Mutational analysis of a nanobody directed at an Mth938-like protein

The target is a bacterial Mth938-like domain-containing protein: MRTFAVDFDGRIPVDSYGEGGFRVKGAVHAGPLGLVPEGVVAWAGLPDLTPFLERATAFDVLLVGAGSSMGPMPEGFAAARSAIEALGVGVEIMATPSACRTYNVLLGEGRRVAAALMPI

The starting binder is a nanobody: QVQLQESGGGLVQPGGSLRLSCAASGFTVSEDSMSWVRQAPGEGREWVSVITAEDDVAYYVDSVKGRFTIARDNVKNTLYLLMDSLKSDDTAVYYCAKRKGKVGPDRELYWGQGTQVTVSS

Structure prediction before any mutation:
């Protein structure tokens, strides 16, 4: 099923992913990518969720792209997830390709969404 | 029925201390992650501290690290926020909160009525 396209004006969809990075607004970002309503944020990757916790009142959903596989999450992730969820944010974990697609869909629907994306 | 009641706010001088209490009923404070959130006049909500249910891990916003401590008293079923070295920027209504659901898509929070903290010289 195709999602209905919505105006992205002022918002930052993911253009592409792969080869250890992401393309966003035509710029290439190597390594982990953090996206919040105000734009790209510096993020060291899992299990750290500090940039998202700091901004947790600005979005309702955090999508976590866990890379190419759904193996066990790193030590420390569960506590960080719980802290974000305690502030009323839904946390959804999936493979990075799915997270990028879901992020763009939710963004296009006008949802307040953030993404924590590990590269593949 | 979940209820949260904050108390312990008041007027203090800069550098002073307060202990906020959040009396809980309808659930056990040790079984859920809980938070303190504040709202200054004319501003949006700002989270202050979170304590997680299972690991009892505490998180703080950078502006209060080293000054504030979140704690639970399971005997009294009460959440505390111990505030030291208070600054004028800490002036706000303070709320405690918990999620309505334990997991899944339920993102709504239970809130208390709030307690006013005023730090002025």
């Amino acid at each position: 099923m195709r999602t209905f396209a919505v105006d992205f004006d002022g918002r930052i969809p993911v253009d592409s992913y792969g080869e250890g990075g992401f393309r966003v607004k035509g710029a290439v970002h190597a390594g982990p990518l953090g996206l919040v309503p105000e734009g790209v944020v510096a993020w060291a990757g899992l299990p750290d969720l500090t940039p998202f916790l700091e901004r947790a009142t600005a979005f309702d959903v955090l999508l976590v792209g866990a890379g190419s596989s759904m193996g066990p999450m790193p030590e420390g992730f569960a506590a960080a997830r719980s802290a974000i969820e305690a502030l009323g944010v839904g946390v959804e974990i999936m493979a990075t390709p799915s997270a990028c697609r879901t992020y763009n869909v939710l963004l296009g629907e006008g949802r307040r969404v953030a993404a924590a994306l590990m590269p593949i | 029925q979940v209820q949260l009641q904050e108390s312990g706010g008041g007027l203090v001088q800069p550098g002073g201390s307060l202990r906020l209490s959040c009396a809980a009923s309808g659930f056990t404070v040790s079984e859920d992650s809980m938070s303190w959130v504040r709202q200054a006049p004319g501003e949006g909500r700002e989270w202050v501290s979170v304590i997680t249910a299972e690991d009892d891990v505490a998180y703080y916003v950078d502006s209060v690290k080293g000054r504030f401590t979140i704690a639970r008293d399971n005997v009294k079923n009460t959440l505390y926020l111990l505030m030291d070295s208070l600054k004028s920027d800490d002036t706000a209504v303070y709320y405690c909160a918990k999620r309505k659901g334990k997991v899944g898509p339920d993102r709504e929070l239970y809130w208390g009525q709030g307690t006013q903290v005023t730090v002025s010289s």

All structures and binding effects described here are computed predictions, not measurements. Residues are numbered sequentially along each chain, without an antibody scheme.

The site centres on a largely nonpolar helical surface of the target, comprising Leu53, Ala79, Ala83, Ala86 and Leu87, with Ser82 and Glu85 alongside and a loop at Gly88. The binder's CDR2 and framework Trp47 cover this surface, while CDR3 reaches Glu85 and the loop. Each trial mutates the best design so far, called the parent.

Trial 1. With S33D in place, the binder is predicted to bind far worse. Ser33 in CDR1 rests against target Ala86, whereas the aspartate variant cannot be placed reliably. A charge may be hard to accommodate here in this parent, which is retained.

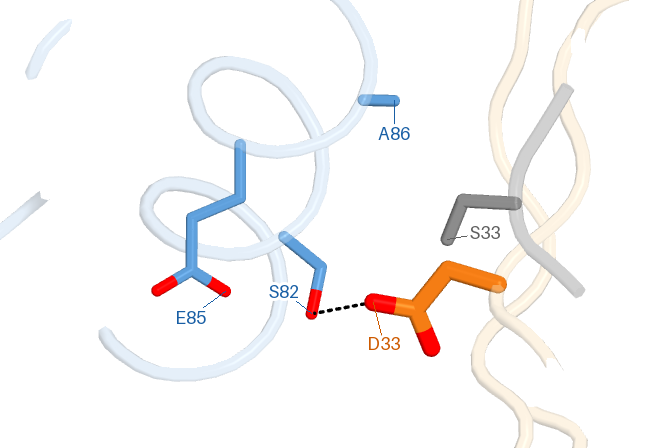
S33D beside target Ser82, Glu85 and Ala86, with the old side chain gray, the new one orange and target residues blue. In every panel, a dashed line is a polar contact in that particular model; only those that persist from model to model count as bonds in the text.

Trial 2. The modelled interaction of the P105L variant keeps roughly the parent's strength. Pro105 in CDR3 has no stable contact, while leucine reaches target Val61 and Glu92. The added packing brings no evident benefit and is not adopted.

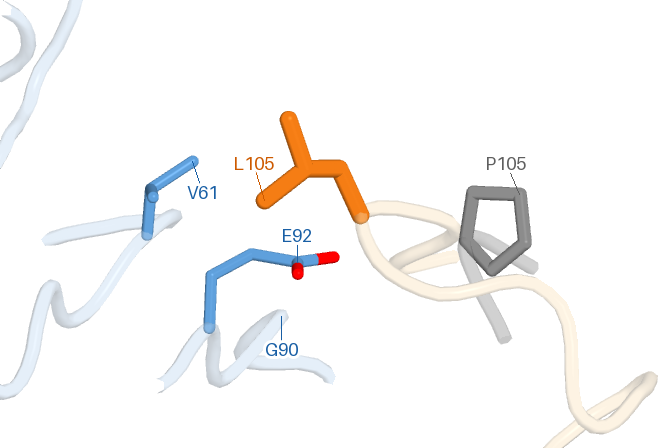
P105L with target Val61, Gly90 and Glu92.

Trial 3. Against the target, the T52A/R99L form is predicted to perform worse and is discarded. In the parent, Thr52 in CDR2 touches target Ser82 and Ala83, and Arg99 in CDR3 forms a salt bridge with target Glu85. The variant has no dependable pose; lost packing, lost charge pairing or both could be responsible.

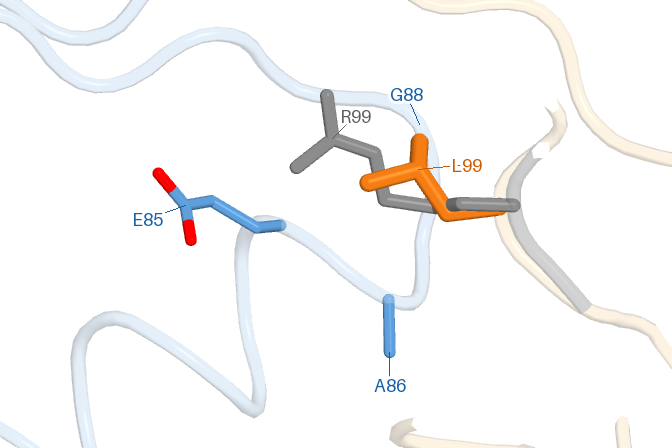
R99L with target Glu85, Ala86 and Gly88.

Trial 4. With V29I/P105D, predicted binding is about the same, and the parent stays. Position 29 in CDR1 makes no steady contact in either form. Asp105 approaches the similarly charged target Glu92, and binder Tyr59 loses target Ala79, with no apparent net cost.

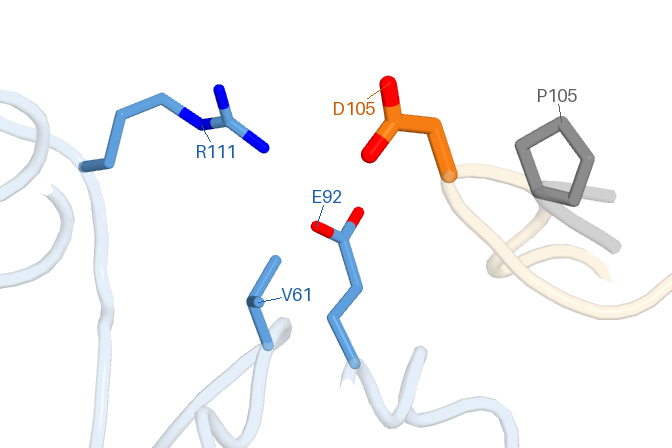
P105D with target Val61, Glu92 and Arg111.

Trial 5. The computed interaction of the T52V variant gains strength, making it the new parent. Valine keeps threonine's contacts with target Ser82 and Ala83 and adds Ala79, which binder Val57 relinquishes. Exchanging a hydroxyl for a methyl group probably suits this alanine-rich surface while preserving the side chain's shape.

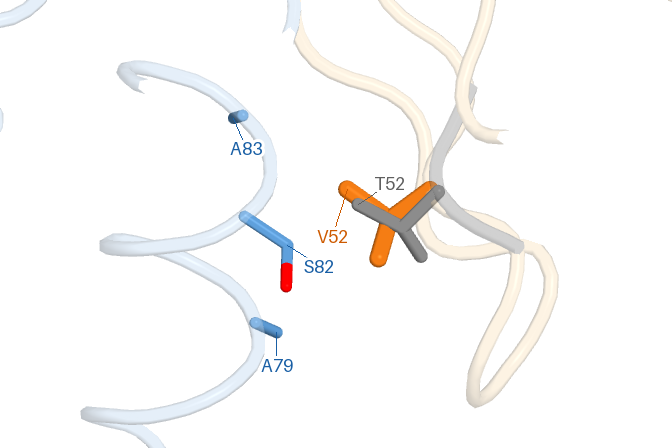
T52V with target Ala79, Ser82 and Ala83.

Trial 6. The R107W form is predicted to perform on a par with the parent. Arg107 in CDR3 lies against target Gly88. Tryptophan retains this contact and both touches and hydrogen-bonds to target Glu85, while binder Pro105 meets target Val61. These additions yield no clear gain, so the mutation is set aside.

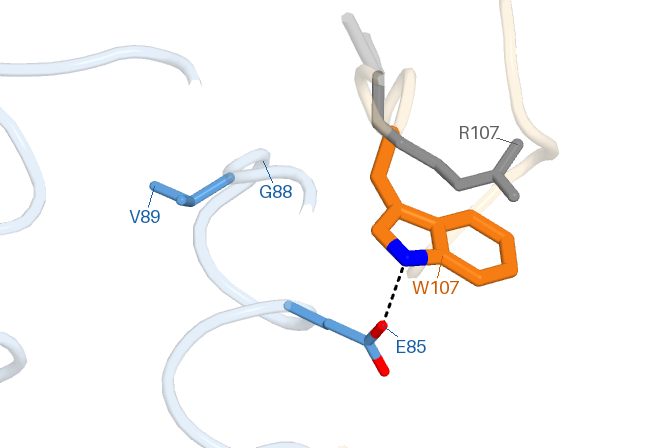
R107W with target Glu85, Gly88 and Val89.

Trial 7. With S33D added to the Val52 parent, the binder is expected to bind far worse. Ser33 only grazes target Ser82 and Ala86, yet aspartate again leaves no reliable pose. The cost of partly shielding a carboxylate from water is one possible cause. Serine stays.

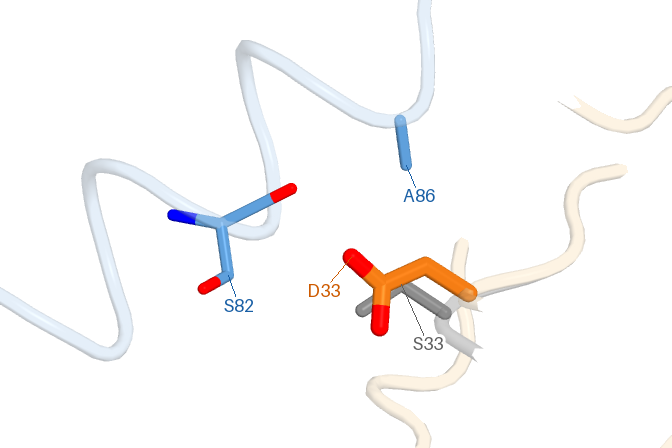
S33D with target Ser82 and Ala86.

Trial 8. The interaction made by the E108S variant is predicted to remain about as strong. Neither side chain at this CDR3 position engages the target steadily, and the parent is unchanged.

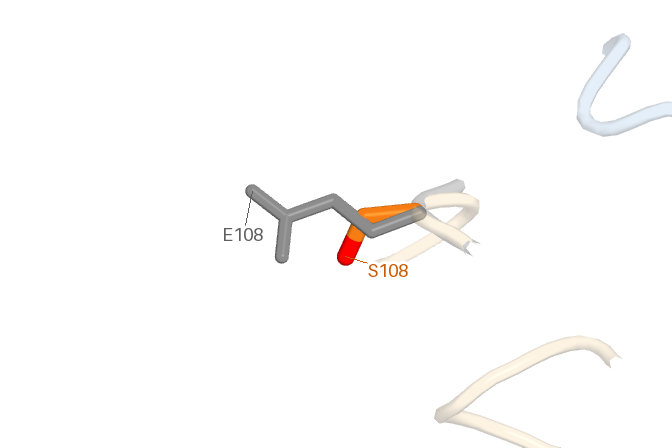
E108S, with no target residue near enough to draw.

Trial 9. The D106T/R107W form performs far better in the predictions and becomes the parent. Thr106 in CDR3 touches target Asp60, where Asp106 had no stable contact. Trp107 again engages target Glu85 and Gly88, now adding a backbone-to-backbone hydrogen bond with Gly88. Binder Lys102 gains a salt bridge to target Glu92, and binder Pro105 meets target Val61. Since R107W alone is neutral on the same parent, D106T matters, perhaps by removing a charge that keeps the loop away from Asp60. Whether it suffices without tryptophan is untested.

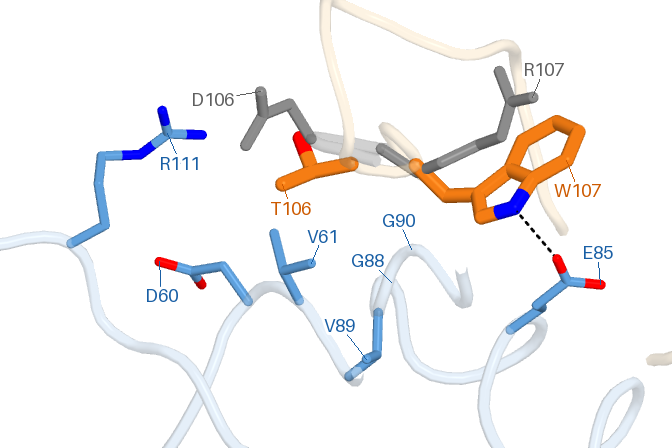
D106T/R107W with target Asp60, Val61, Glu85, Gly88 and neighbouring residues.

Trial 10. With V52H/P105Y in place, predicted binding is far worse, and both are dropped. Of valine's target contacts, His52 keeps Ala79 but loses Ser82 and Ala83. Whereas Pro105 touches target Val61 and Arg111, Tyr105 touches target Val61, Glu92 and Leu106 and forms a backbone hydrogen bond with Gly90. Binder Ser33 also bonds to target Ser82. Histidine may fit poorly against the helix, but neither mutation is isolated.

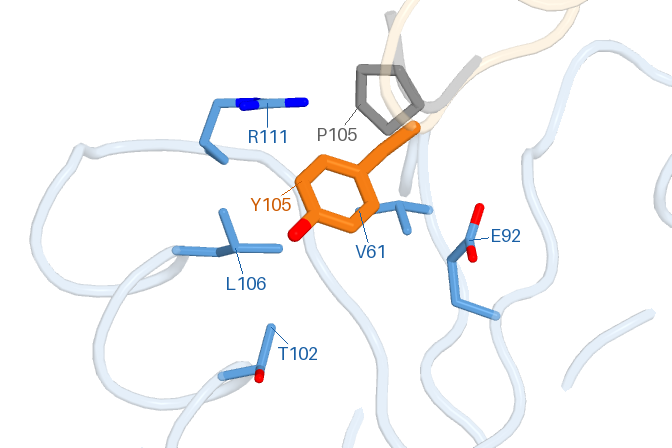
P105Y with target Val61, Glu92, Thr102, Leu106 and Arg111.

Trial 11. The modelled interaction of the T28S variant roughly matches that of the parent, which stays. This CDR1 position has no lasting target contact before or after losing its methyl group.

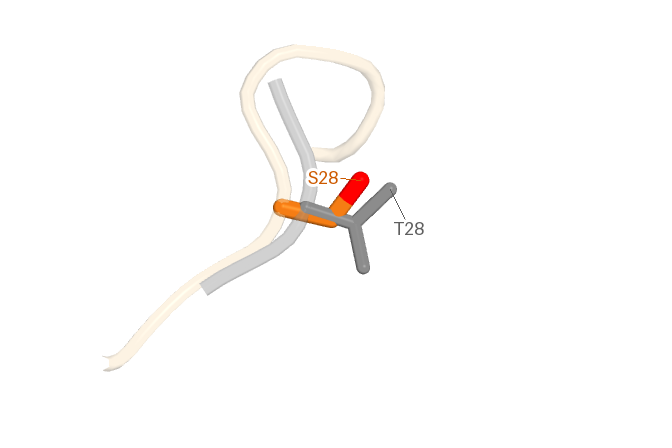
T28S, with no target residue near enough to draw.

Trial 12. Against the target, the L109E form is predicted to perform far worse and is rejected. Leu109 in CDR3 sits against target Leu87 and Gly88, while the glutamate variant finds no trustworthy placement. A carboxylate is probably a poor substitute at this hydrophobic contact.

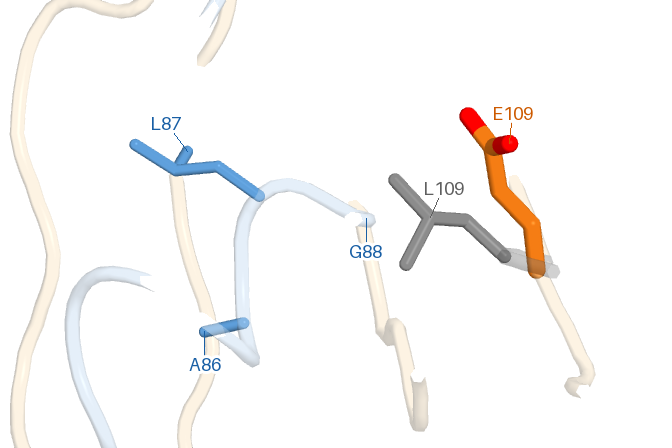
L109E, laid onto the parent's pose, with target Ala86, Leu87 and Gly88.

Trial 13. With P105L, the binder is predicted to bind better, and the mutation is carried forward. Proline touches target Val61 and Arg111; leucine keeps Val61 and exchanges Arg111 for target Glu92 and Leu106. The Leu106 contact is absent in the neutral trial 2, suggesting that the intervening mutations position the loop for more useful hydrophobic packing.

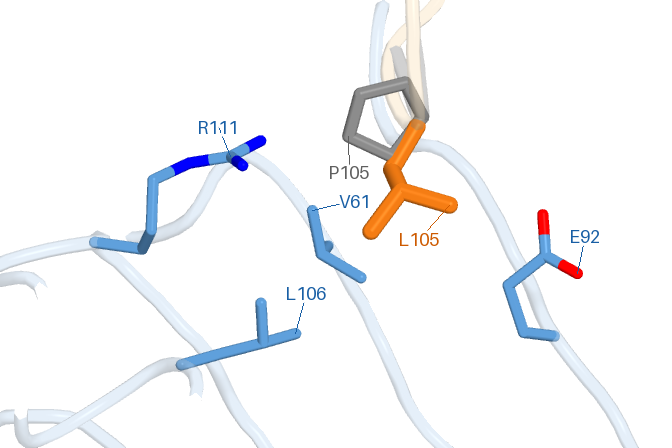
P105L with target Val61, Glu92, Leu106 and Arg111.

Trial 14. The computed interaction of the Y59M/W107K variant loses much strength, so the parent stands. Tyr59 in CDR2 covers target Leu53, Ala79 and Ala83 and hydrogen-bonds to the Ala80 backbone; methionine retains only Leu53. Lys107 touches target Asp60 instead of Glu85 and Gly88. Binder Trp47, Val50 and Arg99 also lose contacts, implying a wider disturbance that cannot be assigned to either mutation alone.

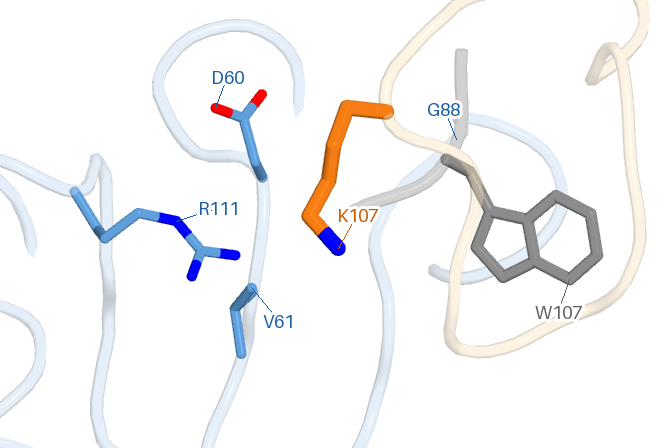
W107K, with the parent laid onto the new pose, beside target Asp60, Val61, Gly88 and Arg111.

Trial 15. The D55G form is expected to perform much like the parent and is not kept. Neither residue at this CDR2 position contacts the target consistently.

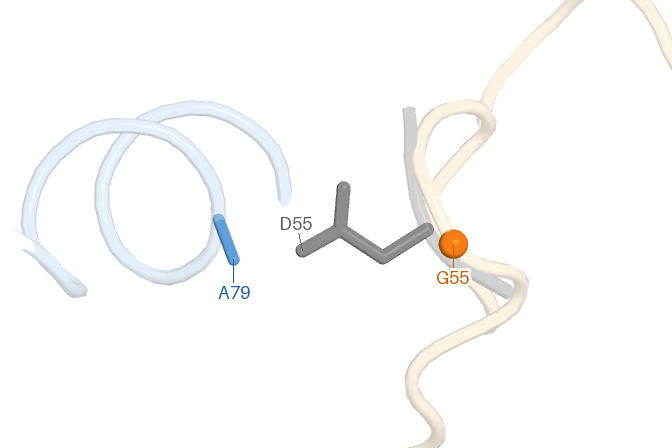
D55G with target Ala79.

Trial 16. With S33D added to the Leu105 parent, predicted binding is about the same. Aspartate, like serine, only brushes target Ser82 and Ala86, so local contacts do not explain the contrast with trials 1 and 7. The remodelled CDR3 may now anchor the binder well enough to tolerate the charge. Serine is retained.

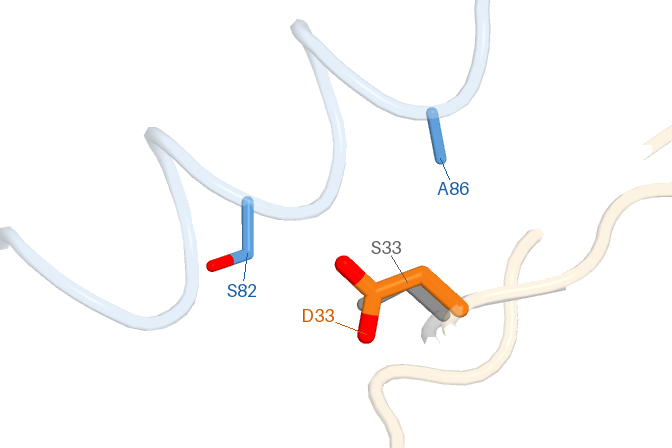
S33D with target Ser82 and Ala86.

Trial 17. The interaction made by the E54G/R99K variant keeps approximately its predicted strength, and the parent stays. Replacing binder Glu54 in CDR2 removes a hydrogen bond to target Ser82. Lys99 loses arginine's contact with target Ala86 but preserves the Glu85 salt bridge, which may help explain the tolerance, although binder Val52 and Tyr59 also shed some packing.

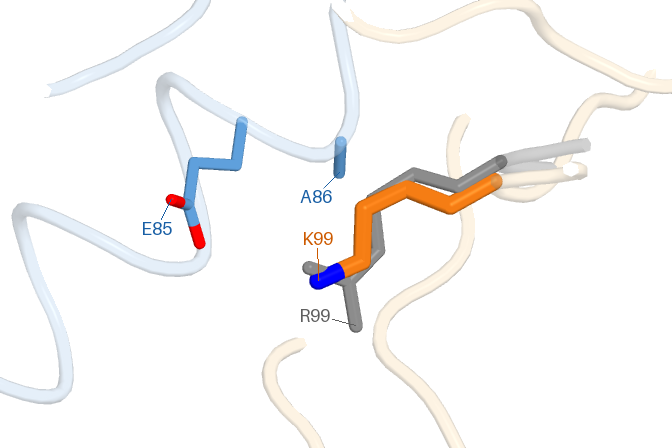
R99K with target Glu85 and Ala86.

The best design, from trial 13, carries T52V/P105L/D106T/R107W and is predicted to bind far better than the start, with a confidently modelled interface: QVQLQESGGGLVQPGGSLRLSCAASGFTVSEDSMSWVRQAPGEGREWVSVIVAEDDVAYYVDSVKGRFTIARDNVKNTLYLLMDSLKSDDTAVYYCAKRKGKVGLTWELYWGQGTQVTVSS

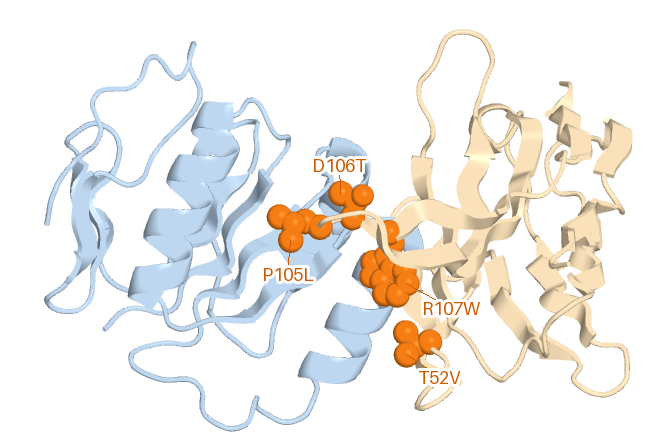
The final complex, with the target pale blue, the binder pale orange and side chains that differ from the start as orange spheres.

The predictions favor a binder that covers the target's helical surface with nonpolar and aromatic side chains: Trp47, Val50, Tyr59, Leu109 and a compact valine at 52. In CDR3, they favor uncharged Thr106 beside target Asp60 together with Trp107 against target Glu85 and Gly88. In that setting, a leucine at 105 usefully reaches target Val61 and Leu106. Basic binder residues at 99 and 102 pair with target Glu85 and Glu92, and lysine appears acceptable in place of Arg99.

The predictions disfavor glutamate at binder position 109 and, in the parents lacking the CDR3 mutations, aspartate at 33. They also disfavor T52A/R99L, V52H/P105Y and Y59M/W107K, although each is judged only as a pair. The mutations tried at noncontacting positions 28, 29, 55 and 108 offer little, whereas an interface mutation that is neutral in one parent can merit another trial once its neighbours change.